The target was a DUF6876 domain-containing protein from Bacteroidota.

Target sequence: MKKPDISANEFYNHFIGTENYYRYPFGLLLTDGVKAVADEEKCYWFLDAIASYQFEEKFKNREFQVWKIERIENTKFKLSATNGNNKVLVSQDIEFSDFFFSEFTIWKEGDVLLLPSEH

Starting minibinder sequence: MLELLEFLKMVMDHFKAEGSKQYAKTAIRIVKTMLKNSDQFKDYLEELLILIKKLKKENDPKEMEKYHKKIMKIVEYLIEEAKEIEKANQ

Here is the predicted structure of the unmutated complex.
Amino acid sequence: MKKPDISANEFYNHFIGTENYYRYPFGLLLTDGVKAVADEEKCYWFLDAIASYQFEEKFKNREFQVWKIERIENTKFKLSATNGNNKVLVSQDIEFSDFFFSEFTIWKEGDVLLLPSEH
Amino acid sequence: MLELLEFLKMVMDHFKAEGSKQYAKTAIRIVKTMLKNSDQFKDYLEELLILIKKLKKENDPKEMEKYHKKIMKIVEYLIEEAKEIEKANQ
Repeated sequence: MKKPDISANEFYNHFIGTENYYRYPFGLLLTDGVKAVADEEKCYWFLDAIASYQFEEKFKNREFQVWKIERIENTKFKLSATNGNNKVLVSQDIEFSDFFFSEFTIWKEGDVLLLPSEH
Repeated sequence: MLELLEFLKMVMDHFKAEGSKQYAKTAIRIVKTMLKNSDQFKDYLEELLILIKKLKKENDPKEMEKYHKKIMKIVEYLIEEAKEIEKANQ
């Protein structure tokens, strides 16, 4: 079944800042927006993947990271991370996800995972 | 070690709740990180790696539940052992 070609970031763009921070492993903090998307869209696998990469050497001293999932076709996605200057740090294929939107971008700024609209 | 084991438990709990194979991929990465960083629990961690890889490939819900249960027994045992080791080192 074809899913809509819209970004989760566009759908959730009413999150323009955060009132709360929610604890996540390894000292990470989730904003209201990130938590809402994770809960509503059942995409904690994306957050868990982000967390799992943070103890790799190439992510040490990375104060700013852009994490993205993008639909390639139907249920196939790509997960990627860049350093904000388009240098690719991670790229992995996702053979199957039922994620509703065609794209979702999370920024990591320091220990905080936030939506770009919340910056 | 304890922090990574507790994260692994959380990932496996997410897997049970949502069923996404992406959780198994992340779990494999966590176990490989623990094996790279220490010789502690090596035989158990290698068994976990085997079981999680089997779970990732399995599509029969009954077999998936069997693997998940075996994985969780080992993870919970290792968490308790790691807590005892940290307590003994205080």

All structures and mutation effects were predicted computationally, not measured by experiment.

## Round 1: F7→Y and V11→Y

Compared with the starting design, the first parent, F7→Y with V11→Y was predicted to reduce affinity greatly. In binder helix 1, F7 had nestled among target P25, F26, D48, A51 and S52, while V11 lay against D48. The variant could not be placed reliably on the target. Crowding was a plausible cause, but neither tyrosine could be singled out.

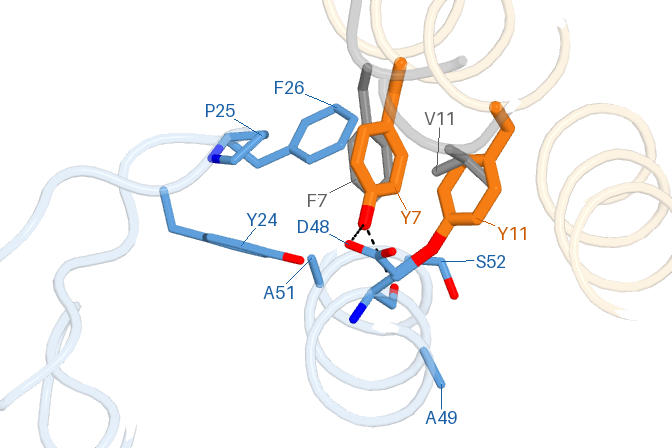
F7→Y and V11→Y near target P25, F26, D48 and S52, with old side chains in gray, new ones in orange and target residues in blue. Only one of the repeated predictions is pictured each time, with dashes for its possible hydrogen bonds; the discussion ignores those that don't recur across predictions.

## Round 2: F7→Q and T26→H

With F7→Q and T26→H, the binder was expected to bind much less strongly. The mutations removed the aromatic ring of F7 and put a larger side chain in helix 2, where T26 had met target D48. Either could have disrupted the fit, but the modelled complex was too uncertain to show new contacts.

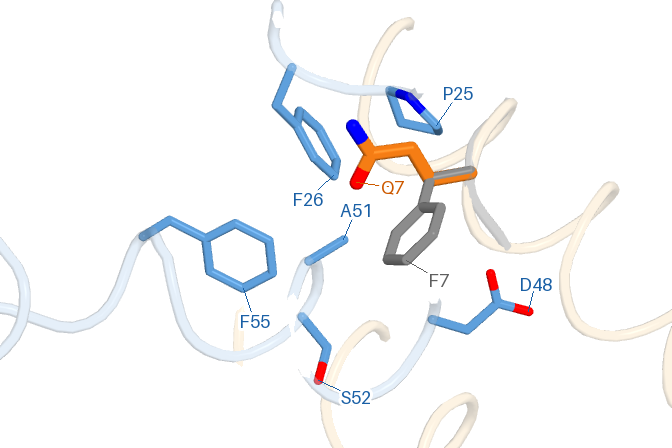
F7→Q near target P25, F26, A51 and S52, with the variant overlaid on the parent's pose.

## Round 3: M10→Y and R29→T

Modelling indicated that M10→Y with R29→T severely weakened the interface. Binder M10, in helix 1, had touched target Y24 and P25. R29, in helix 2, had hydrogen-bonded to target S52, rested against Y53 and formed a salt bridge with E56. No dependable binding arrangement emerged, possibly because threonine lacked arginine's reach and charge or because tyrosine was too bulky.

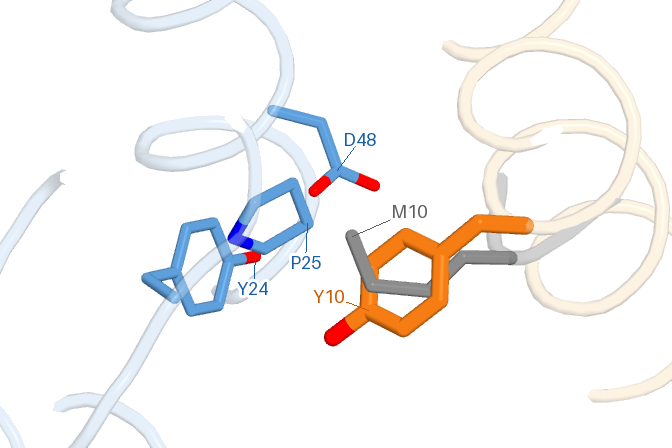
M10→Y beside target Y24, P25 and D48.

## Round 4: V11→K

Relative to the parent, V11→K was predicted to lower affinity sharply. Lysine kept valine's contact with target D48 and added a salt bridge to it. However, binder F7 lost target A51 and S52, and binder M10 lost target Y24. The long, charged side chain may have disturbed neighbouring packing that mattered more than the new charge pair.

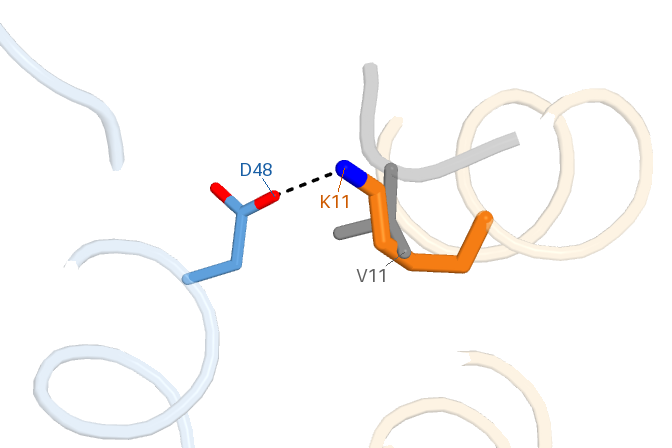
V11→K next to target D48.

## Round 5: A17→E and Q22→E

Carrying A17→E and Q22→E, the binder was expected to bind more strongly, and it became the parent. Position 17, in helix 1, had no lasting target contact before or after. In helix 2, E22 stayed against target W45 and I94 and gained a hydrogen bond to Q92, for which its carboxylate was a suitable acceptor.

Nearby, binder K25 gave up its bond to target Q92. Binder R29 gained hydrogen bonds to target Y53 and Q92 while losing its links to E56 and the S52 backbone. This rearrangement suggested a role for E22, although the mutations were not tested separately.

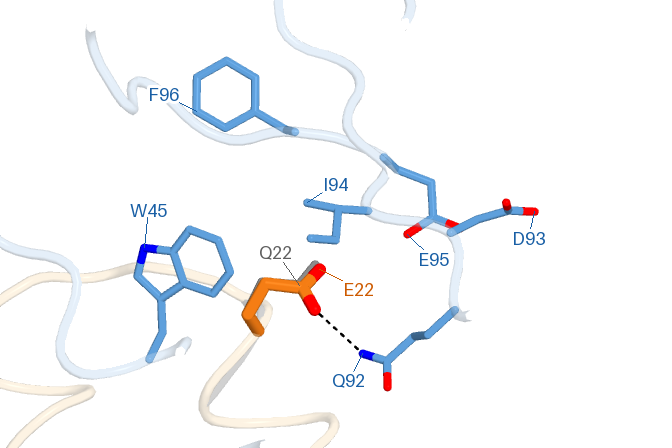
Q22→E among target W45, Q92, I94 and E95.

## Round 6: E22→A and R29→M

In the model, E22→A with R29→M greatly weakened the interface. A22 still touched target W45 and I94, and M29 still touched target Y53, but the hydrogen bonds from these positions to S52, Y53 and Q92 disappeared. Nonpolar contact alone appeared insufficient here, and new interactions from binder E18 and K56 did not compensate.

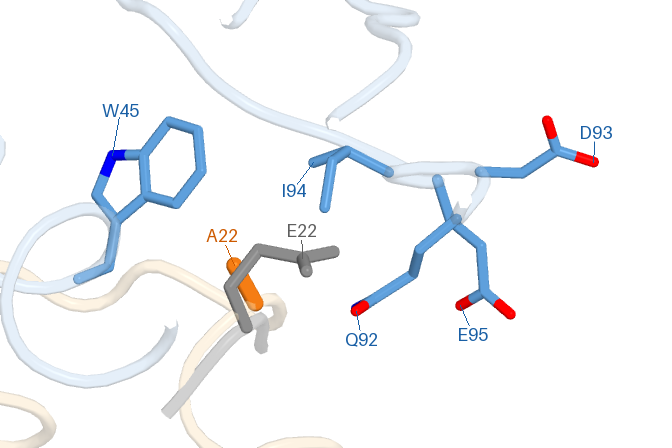
E22→A among target W45, Q92 and I94.

## Round 7: H14→R

Compared with the parent, H14→R was predicted to enhance affinity, and it was carried forward. In helix 1, histidine had leaned on target Y44 and hydrogen-bonded to D48. Arginine retained the Y44 contact, formed a salt bridge with D48 and reached target Y24 with a hydrogen bond. Its length and positive charge probably suited this acidic, aromatic patch, outweighing the lost contact between binder M10 and target Y24.

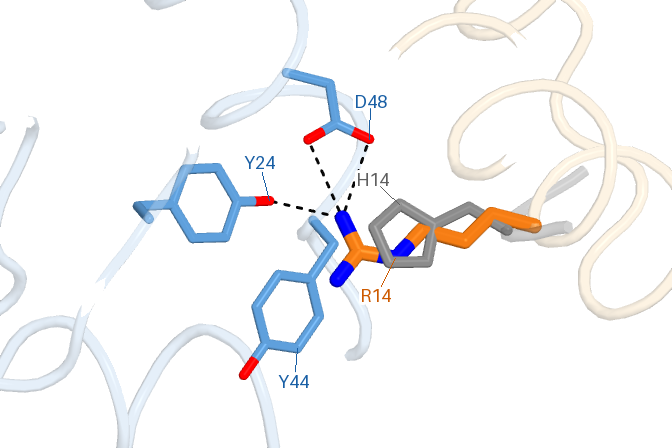
H14→R with target Y24, Y44 and D48.

## Round 8: T26→Y and R29→M

After T26→Y and R29→M, the binder was expected to bind far more weakly. Its position on the target was too uncertain to interpret. Methionine could not supply arginine's hydrogen bonds to target S52, Y53 and Q92, and tyrosine may have been too large for the space T26 had occupied beside target D48.

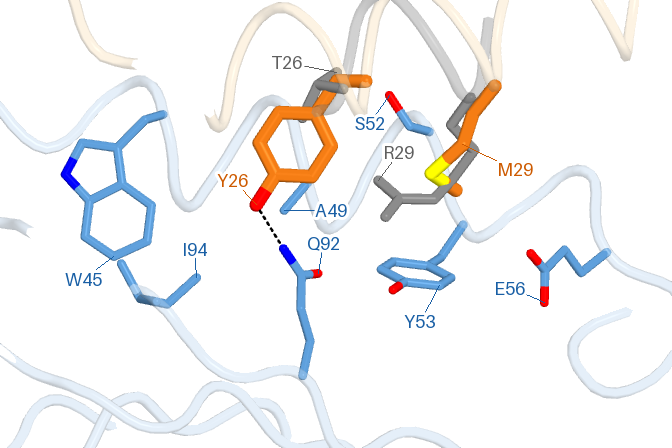
T26→Y and R29→M near target W45, S52, Y53 and Q92.

## Round 9: L4→P and Y44→D

Modelling indicated that the binder mutations L4→P and Y44→D strengthened the interface, and both were kept. Like leucine, P4 contacted target F26 and F55. Binder position 44, in helix 3, made no persistent target contact in either form. Elsewhere, binder R29 regained its salt bridge with target E56, and binder M34 reached target F55. Proline, often tolerated in a helix's first turn, may have let helix 2 settle closer, but its effect was not isolated.

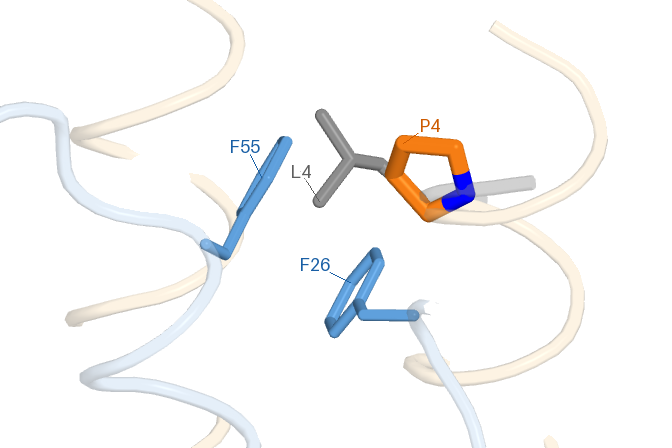
L4→P against target F26 and F55.

## Round 10: P4→L and E22→Q

Against the parent, the reversions P4→L and E22→Q were predicted to reduce affinity substantially. Both positions kept their packing partners, and Q22 hydrogen-bonded to target Q92. However, binder R29 lost target E56, and binder M34 lost target F55. These contacts had arrived with P4, which suggested that proline helped support them.

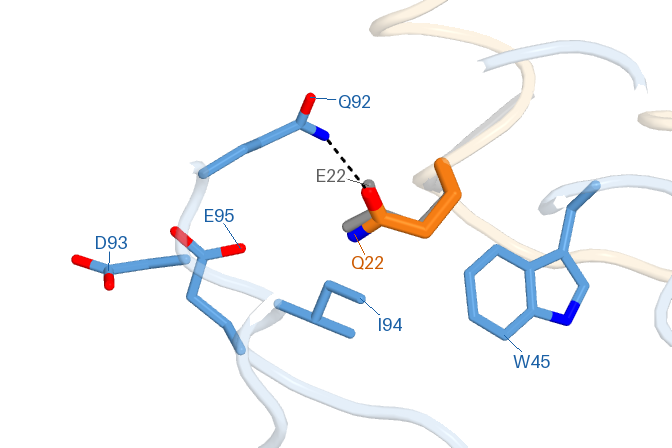
E22→Q near target W45, Q92, I94 and E95.

## Round 11: R14→H and E22→Q

With R14→H and E22→Q, the binder was expected to bind less strongly. Histidine lost the hydrogen bond to target Y24 and replaced the D48 salt bridge with a hydrogen bond. Q22 removed a negative charge close to target E95, but binder R29 lost its bond to target Q92. Any relief of repulsion apparently failed to offset these losses.

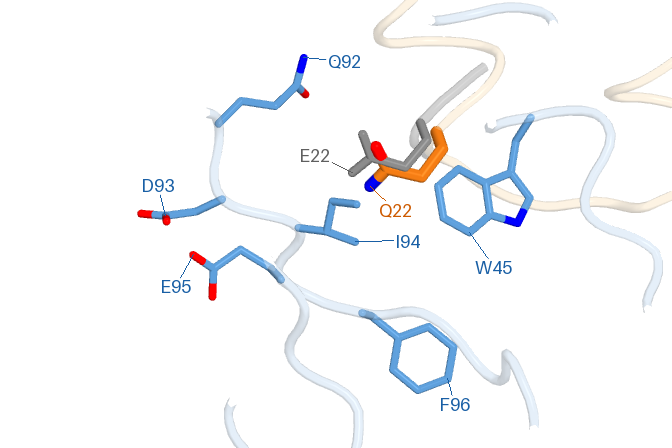
E22→Q beside target W45, Q92, E95 and F96.

## Round 12: V11→N and T33→N

In the model, V11→N with T33→N left the interface about as strong, and the parent was retained. The asparagines kept the existing contacts, N11 with target D48 and N33, in helix 2, with target F55. Binder I30 gained contact with target S52 and F55, perhaps balancing some packing lost by binder P4, F7 and M10.

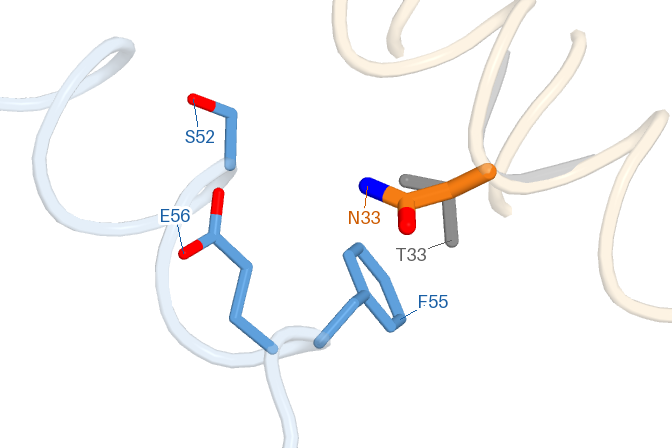
T33→N near target S52, F55 and E56.

## Round 13: P4→I and M10→R

Relative to the parent, P4→I with M10→R was predicted to reduce affinity. I4 remained against target F26 and F55, while R10 kept target P25 and added a salt bridge to D48. Binder F7 lost target S52, however, and binder R29 lost target E56. As in round 4, an extra charge pair with D48 did not appear to repay losses elsewhere.

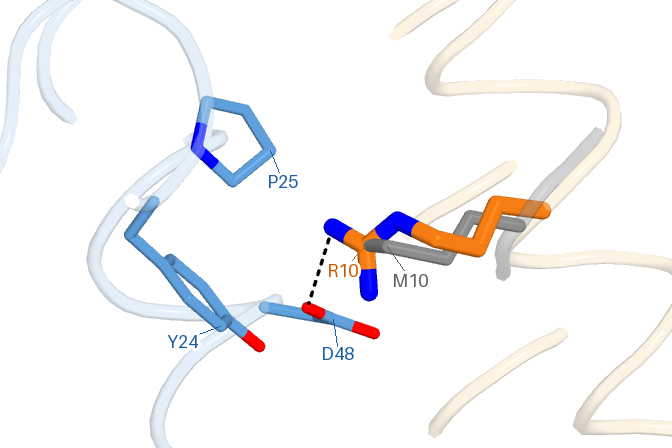
M10→R with target Y24, P25 and D48.

## Round 14: Y23→F and R29→S

Carrying Y23→F and R29→S, the binder was expected to bind much more weakly. In helix 2, Y23 had lain against target Y44 and W45 and hydrogen-bonded to the W45 backbone. Phenylalanine lacked its hydroxyl, and serine was probably too short to replace the R29 network. No reliable complex was obtained, and the two effects could not be separated.

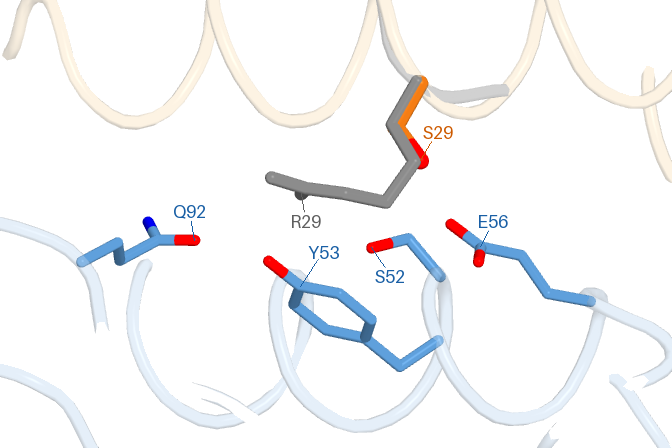
R29→S near target S52, Y53, E56 and Q92, with the variant overlaid on the parent's pose.

## Round 15: F7→V

Modelling indicated that F7→V alone severely weakened the interface. Whereas phenylalanine had spanned target P25, F26, D48, A51 and S52, valine only grazed P25 and F26. Binder R29 also lost its salt bridge with target E56. The site seemed to need the size of the ring as well as its hydrophobicity.

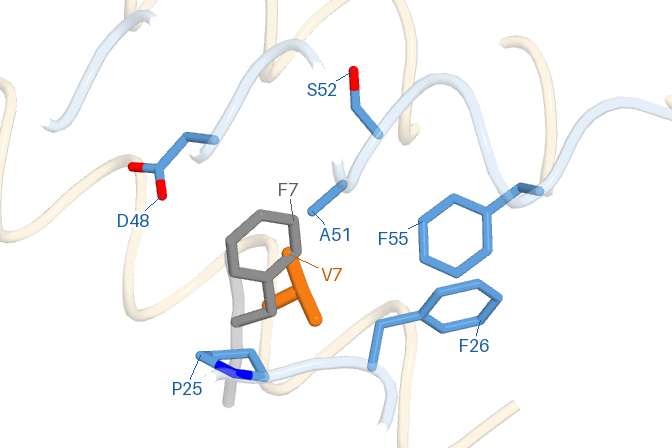
F7→V among target P25, F26, D48, A51 and S52.

## Round 16: E3→Q and R14→M

Compared with the parent, E3→Q with R14→M was predicted to reduce affinity greatly. Early in helix 1, Q3 still touched target F26 but lost the hydrogen bond to its backbone. M14 lost target Y24 and Y44 and merely brushed D48. Losing that salt bridge was a likely contributor, given round 7, though binder R29 and M34 also lost contacts.

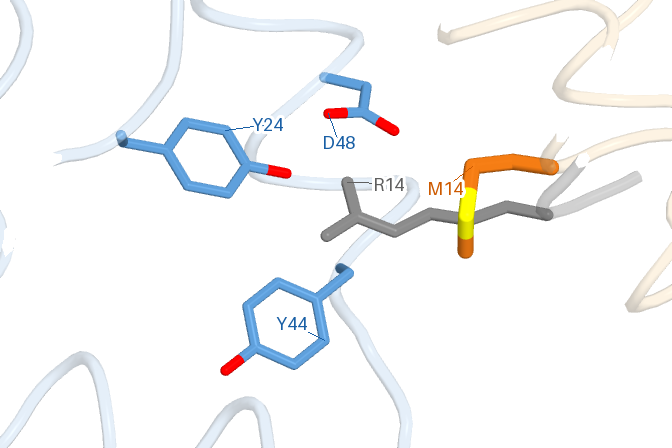
R14→M with target Y24, Y44 and D48.

## Round 17: M10→W

With M10→W, the binder was expected to bind far less strongly. Tryptophan kept target P25, added contact with Y24 and hydrogen-bonded to D48. Meanwhile, binder R14 lost its hydrogen bond to target Y24, and binder R29 its salt bridge with target E56. The large ring may have gained its contacts by shifting the surrounding interface.

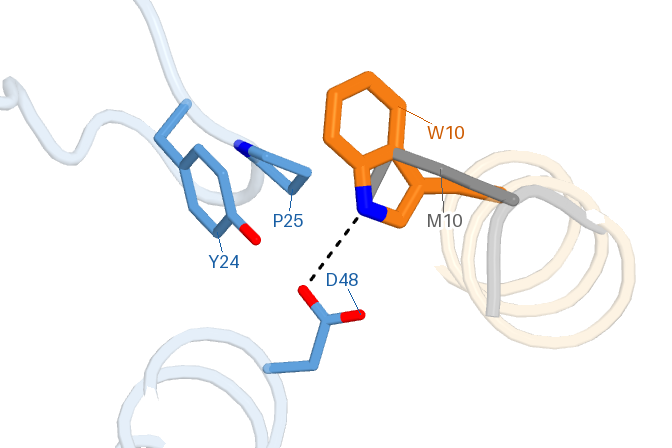
M10→W beside target Y24, P25 and D48.

## Round 18: M10→S

In the model, M10→S left interface strength essentially unchanged, and the parent was kept. Serine gave up the contact with target P25, and binder R14 again lost its bond to target Y24. Both interactions therefore seemed dispensable, making bulk a likelier explanation for round 17 than the missing Y24 bond.

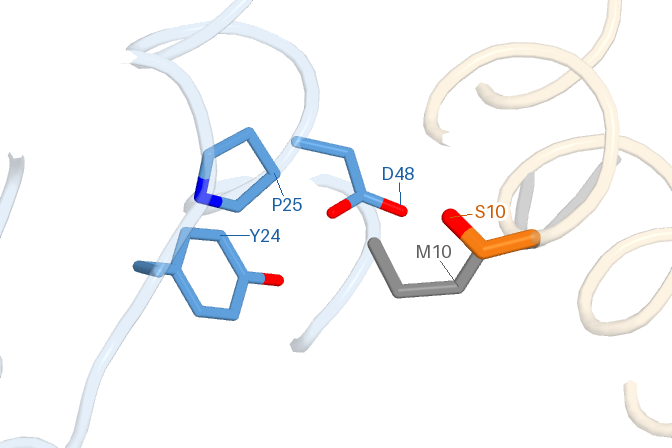
M10→S near target Y24, P25 and D48.

## Round 19: E22→Q and M72→I

Against the parent, E22→Q with M72→I was predicted to lower affinity. Binder position 72, in helix 4, had no stable target contact with either residue. Q22 stayed against target W45 and I94, but binder R29 lost its hydrogen bond to target Q92. Glutamate may have helped organise this region, although an indirect effect of I72 was not excluded.

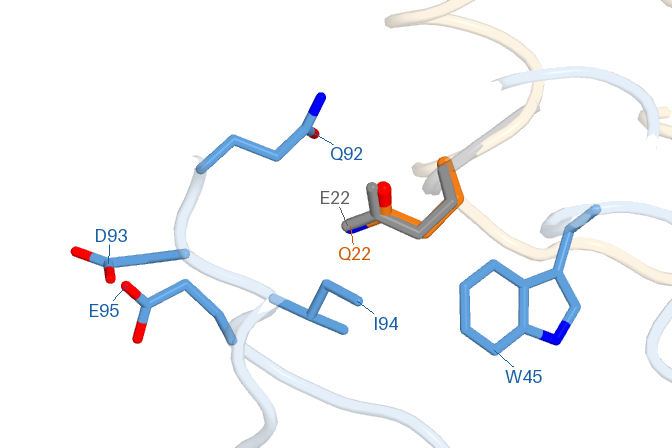
E22→Q among target W45, Q92, I94 and E95.

## Final design and target preferences

The best design came from round 9 and carried L4→P, H14→R, A17→E, Q22→E and Y44→D. It was predicted to bind far more strongly than the starting design.

Final sequence: MLEPLEFLKMVMDRFKEEGSKEYAKTAIRIVKTMLKNSDQFKDDLEELLILIKKLKKENDPKEMEKYHKKIMKIVEYLIEEAKEIEKANQ

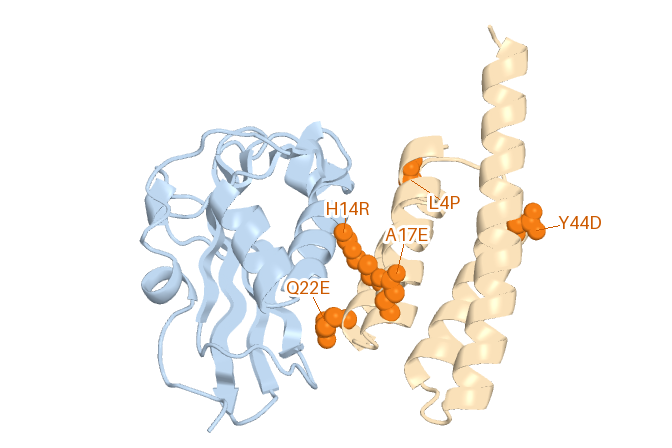
The final complex, with the target in pale blue, the binder in pale orange and side chains that differ from the start as orange spheres.

Binder helices 1 and 2 carried the modelled interface. In helix 1, the predictions most clearly favored phenylalanine at position 7, between target P25, F26, A51 and S52, and arginine at 14, paired with target D48. Proline at 4, against target F26 and F55, was supported only by paired mutations.

In helix 2, where all evidence came from paired mutations, the predictions favored a long, positive hydrogen-bond donor at 29, with arginine reaching target S52, Y53, E56 and Q92. They also favored glutamate at 22 beside target W45 and I94, tyrosine at 23 against target Y44 and W45, and a small residue such as threonine at 26.

Serine at binder position 10 and asparagines at 11 and 33 were tolerated. The predictions favored avoiding a smaller side chain at 7, uncharged replacements at 14 or 29, bulky rings at 10, 11 or 26, and extra positive residues at 10 or 11, where new salt bridges to target D48 came with the loss of existing packing.